# A minibinder for VirG

The target is the regulatory protein VirG from Hyphomicrobiales.

Target sequence: MNEACKTVNVLIVDDDLAFIKTVELHLQRCDMSTTVAHTHAKALELREKREPDVIIASLDFDHSGGAEILRNLRDGGSIPIVVTGNHRSENDMLAWLEAGADEYLSKPLSMLELSMRINALVRRRLATSVQNQPKTESGRWLFGGWELRLRTRQLRHPSGRPVPLTKGEYTLLVAFLEAANQPLSREYLQRATRIHEDIFDRSVDVQVLRLRRKIEVDARAPQIIKTARGIGYVFSIDAKRAYTKSHGV

Starting binder: SKEEERNRQLKKDFAELMRAIDEVRRSGGSAASVRHAMATLAEFARRHPDIAEEMTLDLRDLIVEAAQ

In silico complex, binder last:
Amino acid sequence: MNEACKTVNVLIVDDDLAFIKTVELHLQRCDMSTTVAHTHAKALELREKREPDVIIASLDFDHSGGAEILRNLRDGGSIPIVVTGNHRSENDMLAWLEAGADEYLSKPLSMLELSMRINALVRRRLATSVQNQPKTESGRWLFGGWELRLRTRQLRHPSGRPVPLTKGEYTLLVAFLEAANQPLSREYLQRATRIHEDIFDRSVDVQVLRLRRKIEVDARAPQIIKTARGIGYVFSIDAKRAYTKSHGV
Amino acid sequence: SKEEERNRQLKKDFAELMRAIDEVRRSGGSAASVRHAMATLAEFARRHPDIAEEMTLDLRDLIVEAAQ
Repeated sequence: MNEACKTVNVLIVDDDLAFIKTVELHLQRCDMSTTVAHTHAKALELREKREPDVIIASLDFDHSGGAEILRNLRDGGSIPIVVTGNHRSENDMLAWLEAGADEYLSKPLSMLELSMRINALVRRRLATSVQNQPKTESGRWLFGGWELRLRTRQLRHPSGRPVPLTKGEYTLLVAFLEAANQPLSREYLQRATRIHEDIFDRSVDVQVLRLRRKIEVDARAPQIIKTARGIGYVFSIDAKRAYTKSHGV
Repeated sequence: SKEEERNRQLKKDFAELMRAIDEVRRSGGSAASVRHAMATLAEFARRHPDIAEEMTLDLRDLIVEAAQ
């Protein structure tokens, strides 16, 4: 994987000046360039003019306009969009999925988590650009006969049958695949998946249980996602990143 | 919707277990709080029989750690 030498450009679309300032200061410490838009028109103008690598857009932007701006920012583009919002219902999460957001982070945000997510999105986009073939645009993960298509977030059973994933299940599976055969702490997984449910530190355990129910032959005797007792979890089979449509060659 | 309901029940039951563990911490590991947390874990495992034994043991260790 090529690591880009150029500065990551981040477009922030929000009208919360205090939040914007906090995000700008943190991202600039991470050697990222930031640009701010306080209106729909400015956001669209800056998207075209600056060609940002990532867009951070608030759903709270103008209360009724957040989903509309998200759709307009997505229209015709492949730039990763991170959506931010306050504690939101399941219906709000479904709305951002429909509008084409790549990530959702609830406020209050961990600035460390934000920068980690931006870097992951940029890394995935750069990997796609290096391949630069329409039919291999986002690539896929292959593991144990399973296929996870990153562009569509589609998981396919070894039989070819699609298996639906919730956002939490998808992000958890990606975190495991990116760190295959490495024991991962619950704290790391919580940060990597942005699980901000209540104050309970072990909420990632629920997500692992749900994911095991979908991908393990027998969730009681998991062979793919194993418990690393006292640490967290480990993805315990070989995983391969592929950028073509050829089946698991 | 059945998957949604199953997920909601799992989340509710797990939250109940976490609250029991928090009470173990708050009580400084009182015998009553530990017994309640262990019973809550046993009920959690019974309601969700597809949980791997290693996860159940890891959750039991969390109760023991909370009791210090």

Every structure and outcome here comes from computation, with no affinity measured.

## Around the binder's first helix

We begin with a mutant carrying aspartate in place of the binder's Phe14, methionine in place of Phe44 and glutamine in place of Leu59. Phe14 rests against the target's Arg202, Asp205 and Val206, while the other two only graze the target. The mutant is predicted to bind more weakly than the starting design, which remains our template, the best so far. No reliable pose emerges. Trading a ring for an acid beside target Asp205 is a plausible cause, though not an isolated one.

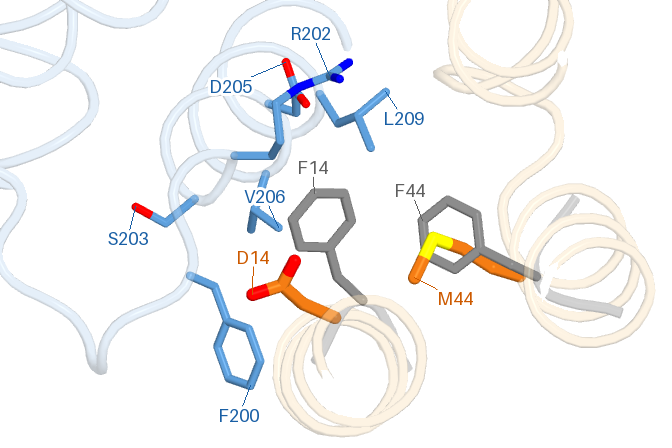
Aspartate in place of Phe14 and methionine in place of Phe44 are overlaid on the template's pose, with old side chains gray, new ones orange and target residues, including Asp205, Val206 and Leu209, blue. Each close-up shows one of several predicted models, with close polar atoms joined by dashes; the text counts only contacts that most of the models share.

Next is tyrosine in place of Ala15, which touches target Phe200. This edit is predicted to be harmful, and we drop it. The complex cannot be placed with confidence, perhaps because a large ring has no room here.

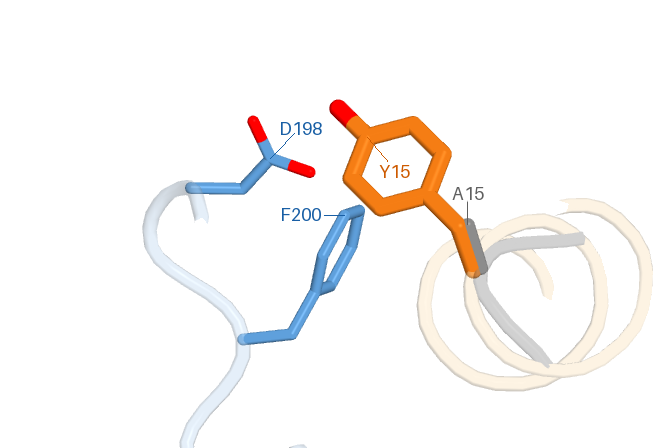
Tyrosine in place of Ala15, overlaid on the template's pose near target Asp198 and Phe200.

Now take aspartate in place of Asn7, tyrosine in place of Phe14 and aspartate in place of Pro49. Asn7 meets target Arg210, Phe14 covers the patch around Val206, and Pro49 makes a backbone hydrogen bond to Arg220. This mutant is predicted to bind more tightly and becomes the template. Asp7 forms a salt bridge with Arg210, and Tyr14 keeps the ring against Val206 while hydrogen bonding to Ser203 and Asp205. Asp49 only brushes Arg220. The new polar bonds probably help, but we cannot divide the credit.

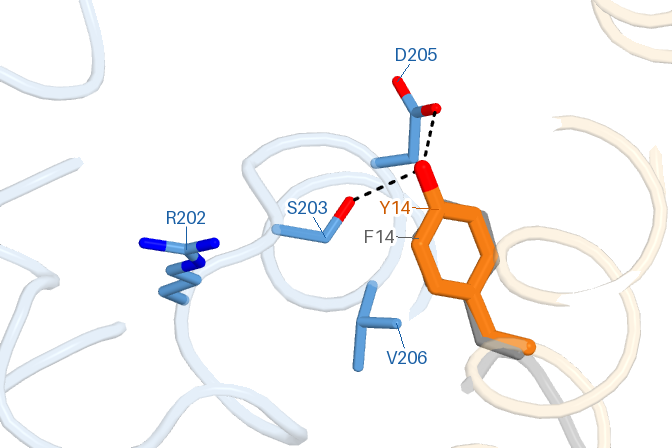
Tyrosine in place of Phe14, with target Arg202, Ser203, Asp205 and Val206.

## The loop and third helix

The binder's Met55 lies against target Leu209 and Tyr233. Leucine in place of Met55 is predicted to be harmless, but brings no gain and is not kept. It touches the same residues, so either hydrophobic side chain seems to serve.

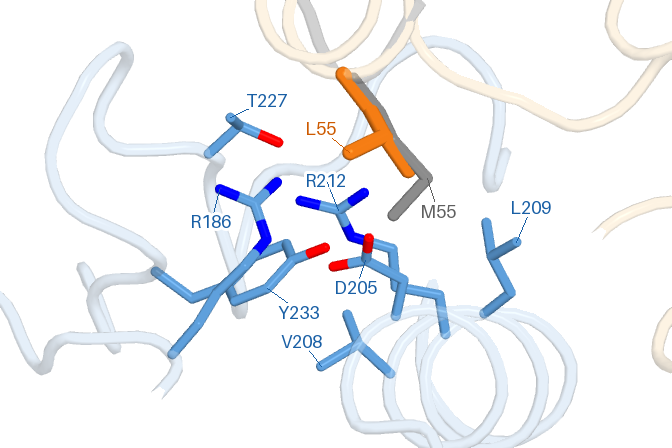
Leucine in place of Met55, near target Leu209 and Tyr233.

What about glycine in place of Glu54, which leans on target Thr227? The mutant is predicted to bind more weakly, so the template stands. Glycine hardly reaches Thr227, and that lost contact may matter in this setting.

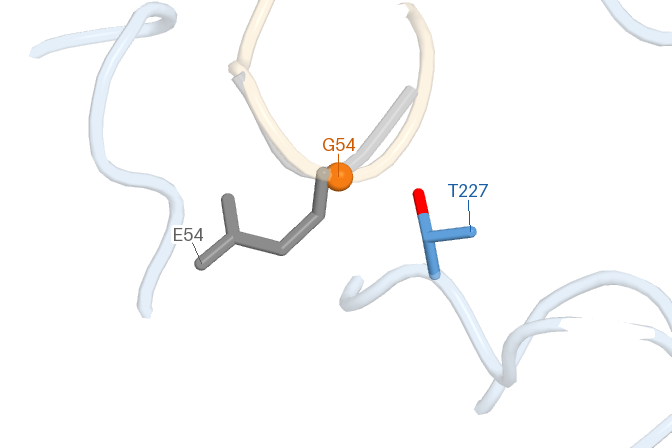
Glycine in place of Glu54, with the old binder overlaid on the new pose beside target Thr227.

We then combine aspartate in place of Ala52, leucine in place of Met55 and valine in place of Thr56. Ala52 touches target Arg220 and Pro222, Met55 touches Leu209 and Tyr233, and Thr56 has no lasting contact. Together the edits are predicted to be helpful, and all enter the template. Asp52 stays against Pro222, adding a salt bridge to Arg212 and a hydrogen bond to Thr227. Since leucine alone was neutral and Val56 makes no steady contact, the acid is the likeliest contributor, though it is not tested alone.

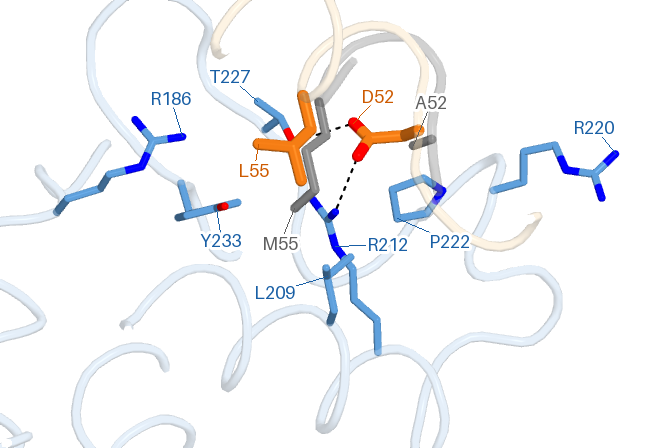
Leucine in place of Met55 and aspartate in place of Ala52, with target Leu209, Arg212, Pro222 and Thr227.

Another mutant has aspartate in place of both Lys11 and Leu55, and asparagine in place of Asp58. Lys11 lies near target Asp201 and Arg210, Leu55 covers Leu209, and Asp58 engages Arg186, Arg229 and the Gly230 backbone. Binding is predicted to be weaker, and we discard it. The new acids pair with Arg210 and Arg212, but the binder's Asp7 and Asp52 lose those same partners. The bridges seem merely to change hands, while the Leu209 packing and the bridge to Arg186 disappear.

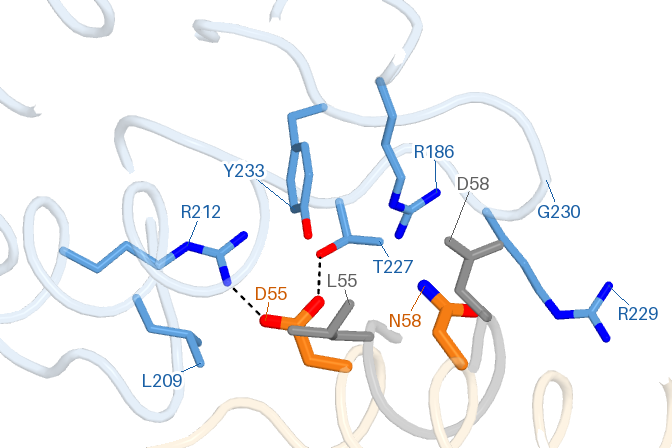
Aspartate in place of Leu55 and asparagine in place of Asp58, with target Arg186, Leu209, Arg212 and Arg229.

Consider leucine in place of Ala15, glutamine in place of Glu54 and lysine in place of Leu57. Ala15 currently has no steady partner, Glu54 touches target Thr227, and Leu57 lies along Arg229. This mutant is predicted to bind much more weakly and is set aside. The contacts with Thr227 and Arg229 fade, and the binder's Tyr14 lets go of Asp205. Removing an acid and adding a base probably suits this arginine-rich surface poorly.

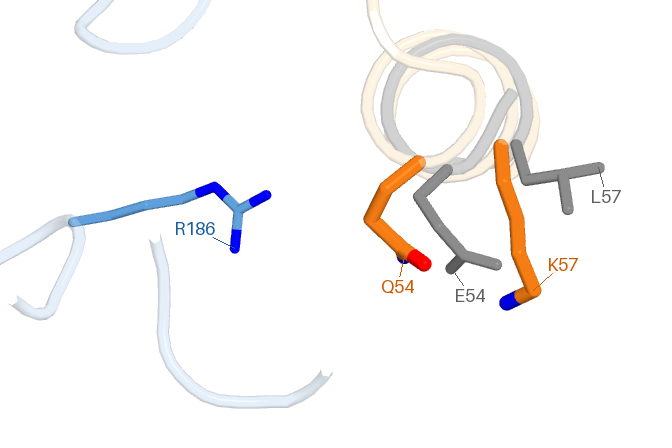
Glutamine in place of Glu54 and lysine in place of Leu57, with the old binder overlaid on the new pose near target Arg186.

Next come proline in place of Asp22, glutamate in place of Asp50 and serine in place of Asp61. Asp22 has no regular contact, whereas Asp50 pairs with target Arg213 and Asp61 with Arg229. The combination is predicted to be very harmful, so we keep the template. Glu50 preserves its bridge, but Ser61 cannot, and the binder's Leu55 leaves Leu209. Proline may also distort the first helix.

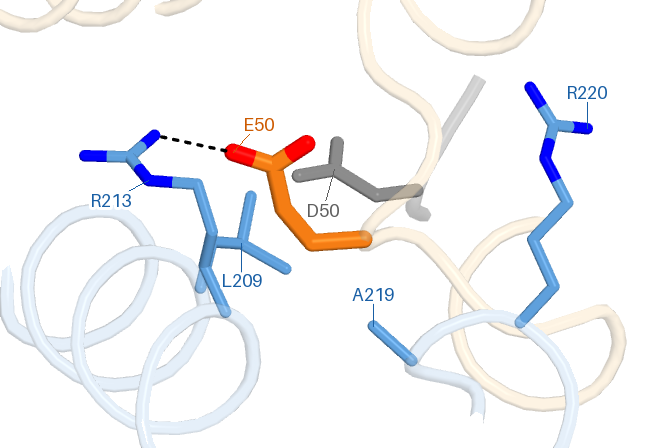
Glutamate in place of Asp50, with target Leu209, Arg213 and Ala219.

We return to glycine in place of Glu54, which still touches target Thr227, now in the template containing Asp52, Leu55 and Val56. Here the mutant is predicted to bind more tightly, and glycine is carried forward. It makes little contact itself, but the binder's Asp58 gains a salt bridge to Arg229 and settles against Arg186. Perhaps, with Asp52 now holding Thr227, the glutamate is dispensable and its removal lets the helix adjust. The same edit can have opposite predicted effects in different backgrounds.

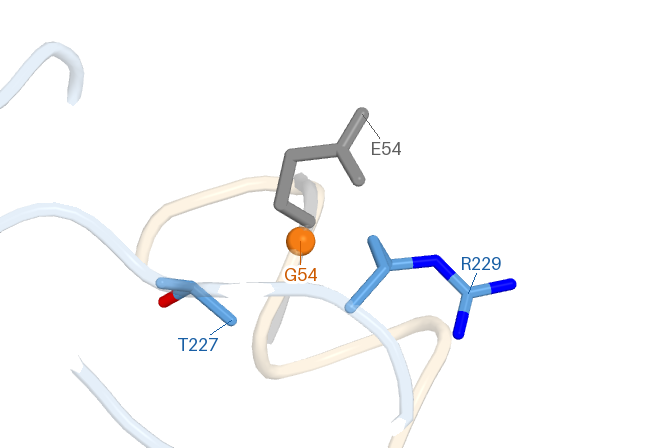
Glycine in place of Glu54, with target Thr227 and Arg229.

Now we have asparagine in place of Asp7, and proline in place of both Asp49 and Asp52. Asp7 pairs with target Arg210 and Arg213, Asp49 skims Arg220, and Asp52 holds Arg212, Pro222 and Thr227. Predicted binding is far weaker, and nothing is kept. There is no dependable pose to inspect, but losing the acids at 7 and 52 is a reasonable explanation.

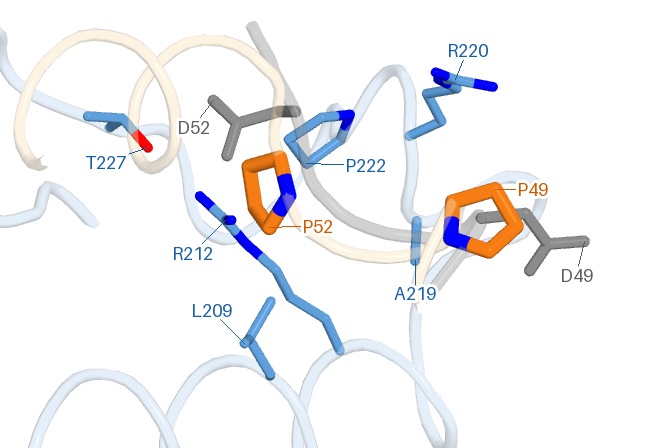
Proline in place of Asp52 and Asp49, overlaid on the template's pose near target Arg212, Arg220 and Thr227.

## Along the target helix bearing Asp205 and Leu209

The binder's Tyr14 touches target Ser203 and Val206 and hydrogen bonds to Asp205. Isoleucine in place of Tyr14 is predicted to be very harmful, and tyrosine stays. The binding arrangement becomes uncertain. Hydrophobicity alone seems insufficient: branched isoleucine offers neither the hydroxyl nor the flat ring that tyrosine shares with phenylalanine.

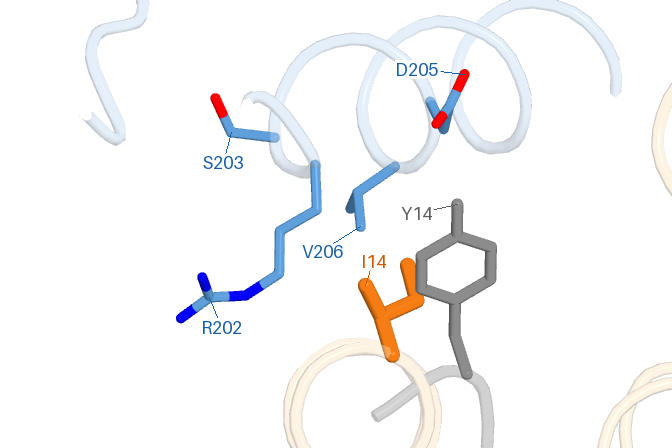
Isoleucine in place of Tyr14, with target Ser203, Asp205 and Val206.

The following mutant has tryptophan in place of Asp49, glutamine in place of Gly54 and tyrosine in place of Asp58. Asp49 and Gly54 make only glancing contacts, while Asp58 bridges target Arg186 and Arg229 and bonds to the Gly230 backbone. It is predicted to bind much more weakly and is dropped. Trp49 gains contact with Arg220 and Gln54 with Thr227, but Tyr58 only rests against Arg186. The added packing apparently cannot replace the lost polar network.

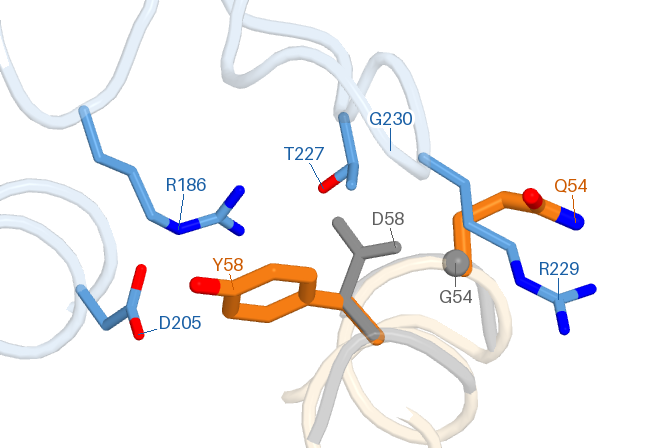
Tyrosine in place of Asp58 and glutamine in place of Gly54, with the old binder overlaid on the new pose near target Arg186, Thr227 and Arg229.

Then we try threonine in place of Asp52, tyrosine in place of Leu55 and valine in place of Leu57. The old residues engage target Arg212, Leu209 and Arg229, respectively. These edits are predicted to be strongly harmful, leaving the template unchanged. No credible pose is found. Threonine cannot form the salt bridge and tyrosine may crowd Leu209, but we cannot separate their effects.

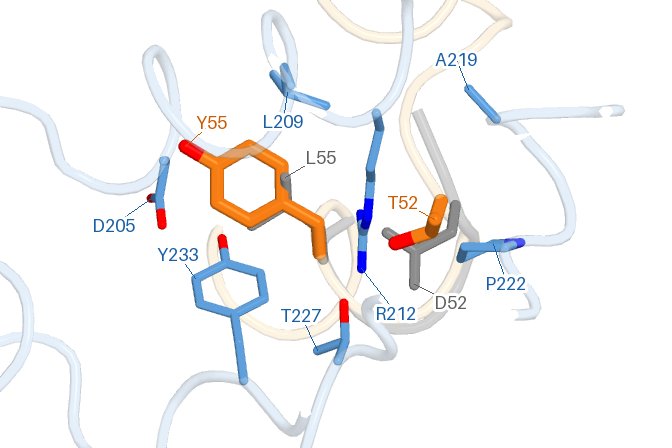
Tyrosine in place of Leu55 and threonine in place of Asp52, overlaid on the template's pose near target Leu209, Arg212 and Thr227.

## The first helix opposite Arg210 and Arg213

Take leucine in place of Arg6, arginine in place of Lys11 and serine in place of Leu57. Arg6 lies against target Arg213 despite their like charges, Lys11 grazes Val206, and Leu57 touches Arg229. The mutant is predicted to bind more weakly, and we pass it over. Ser57 keeps its contact, but Leu6 scarcely reaches Arg213, and the binder's Asp7 loses its bridge there. Arg11 also brings positive charge close to target Arg210, which may add repulsion.

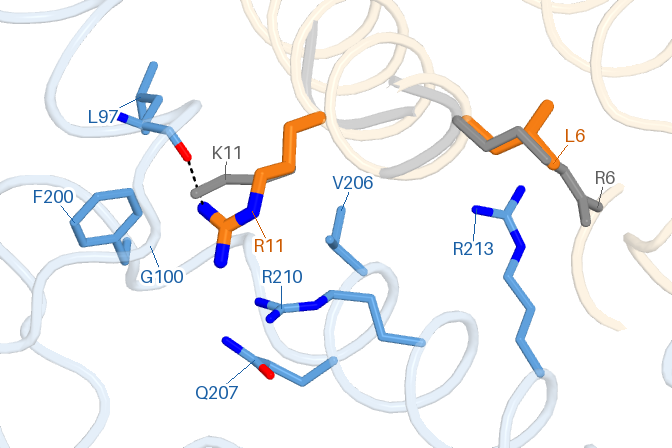
Arginine in place of Lys11 and leucine in place of Arg6, with the old binder overlaid on the new pose near target Val206, Arg210 and Arg213.

Serine in place of Lys11 changes only that light contact with target Val206. The edit is predicted to be helpful and joins the template. Ser11 brushes Phe200, Asp201 and Val206, and the binder's Arg6 gains a backbone hydrogen bond with Arg213. These contacts explain little, though shedding positive charge near Arg210 may help.

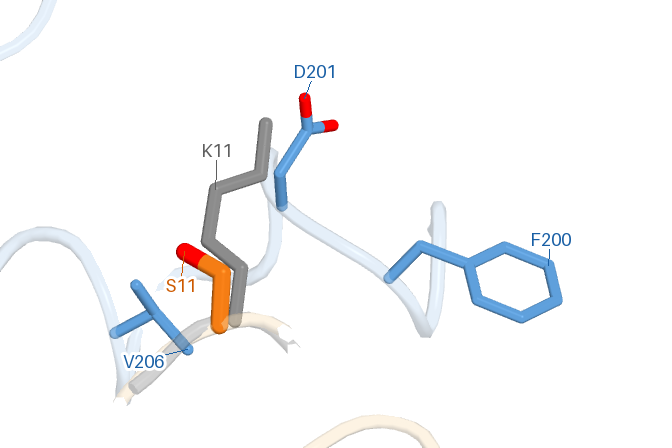
Serine in place of Lys11, with target Phe200, Asp201 and Val206.

Next are valine in place of Arg6, threonine in place of Asp7 and valine in place of Leu10. Arg6 bonds to target Arg213, Asp7 bridges Arg210 and Arg213, and Leu10 sits against Leu209 and Arg213. This mutant is predicted to bind far more weakly and is not adopted. Thr7 touches Arg210 without a salt bridge, and both valines fall nearly out of contact. Lost charge pairing and shorter reach probably both contribute.

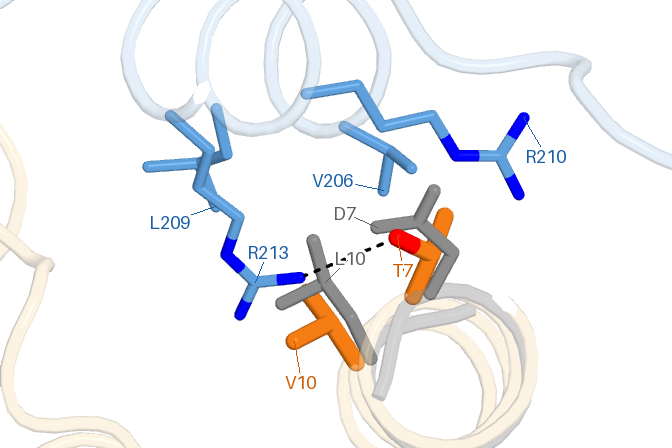
Threonine in place of Asp7 and valine in place of Leu10, with target Leu209, Arg210 and Arg213.

Now consider threonine in place of Leu10, lysine in place of Met18 and leucine in place of Asp52. Leu10 meets target Leu209 and Arg213, Met18 has no stable partner, and Asp52 holds Arg212, Pro222 and Thr227. The set is predicted to be very harmful, so the template stays. The pose is unresolved, plausibly because a hydrophobic contact and a salt bridge are removed together.

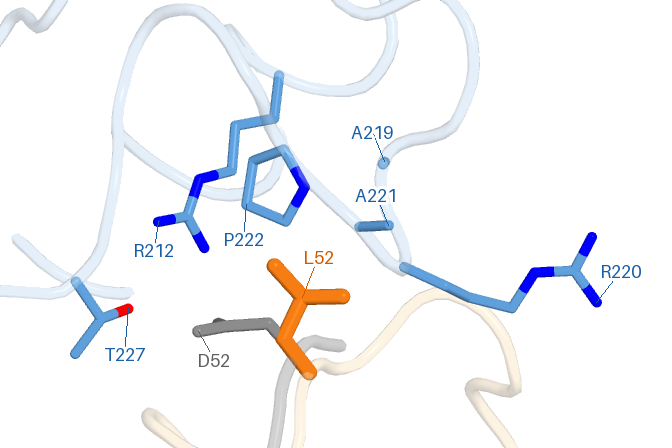
Leucine in place of Asp52, overlaid on the template's pose near target Arg212, Pro222 and Thr227.

## The whole interface

The best design is the template that acquired Ser11, and it also carries Asp7, Tyr14, Asp49, Asp52, Gly54, Leu55 and Val56. It has a confidently modelled interface and is predicted to bind much more tightly than the start.

Final binder: SKEEERDRQLSKDYAELMRAIDEVRRSGGSAASVRHAMATLAEFARRHDDIDEGLVLDLRDLIVEAAQ

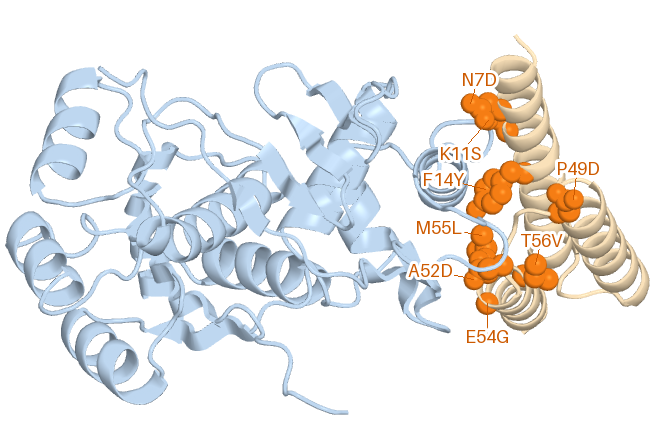
The final complex, with the target pale blue, the binder pale orange and side chains that differ from the start as orange spheres.

The predictions favor acids facing VirG's arginines: binder Asp7 for Arg210 and Arg213, Asp50 for Arg213, Asp52 for Arg212, Asp58 for Arg186 and Arg229, and Asp61 for Arg229. Between them, they favor hydrophobic side chains at binder positions 10, 51 and 55 around target Leu209, Leu57 along Arg229, and an aromatic ring at 14, with tyrosine able to bond to Asp205. Much of this evidence comes from combined edits.

Small residues are favored at binder positions 11 and 15, and at 54 once the neighbouring Asp52, Leu55 and Val56 are present. The predictions argue against removing the paired acids, adding acids that compete for the same arginines, placing bases beside those arginines, shortening Leu10 or giving up the ring at 14.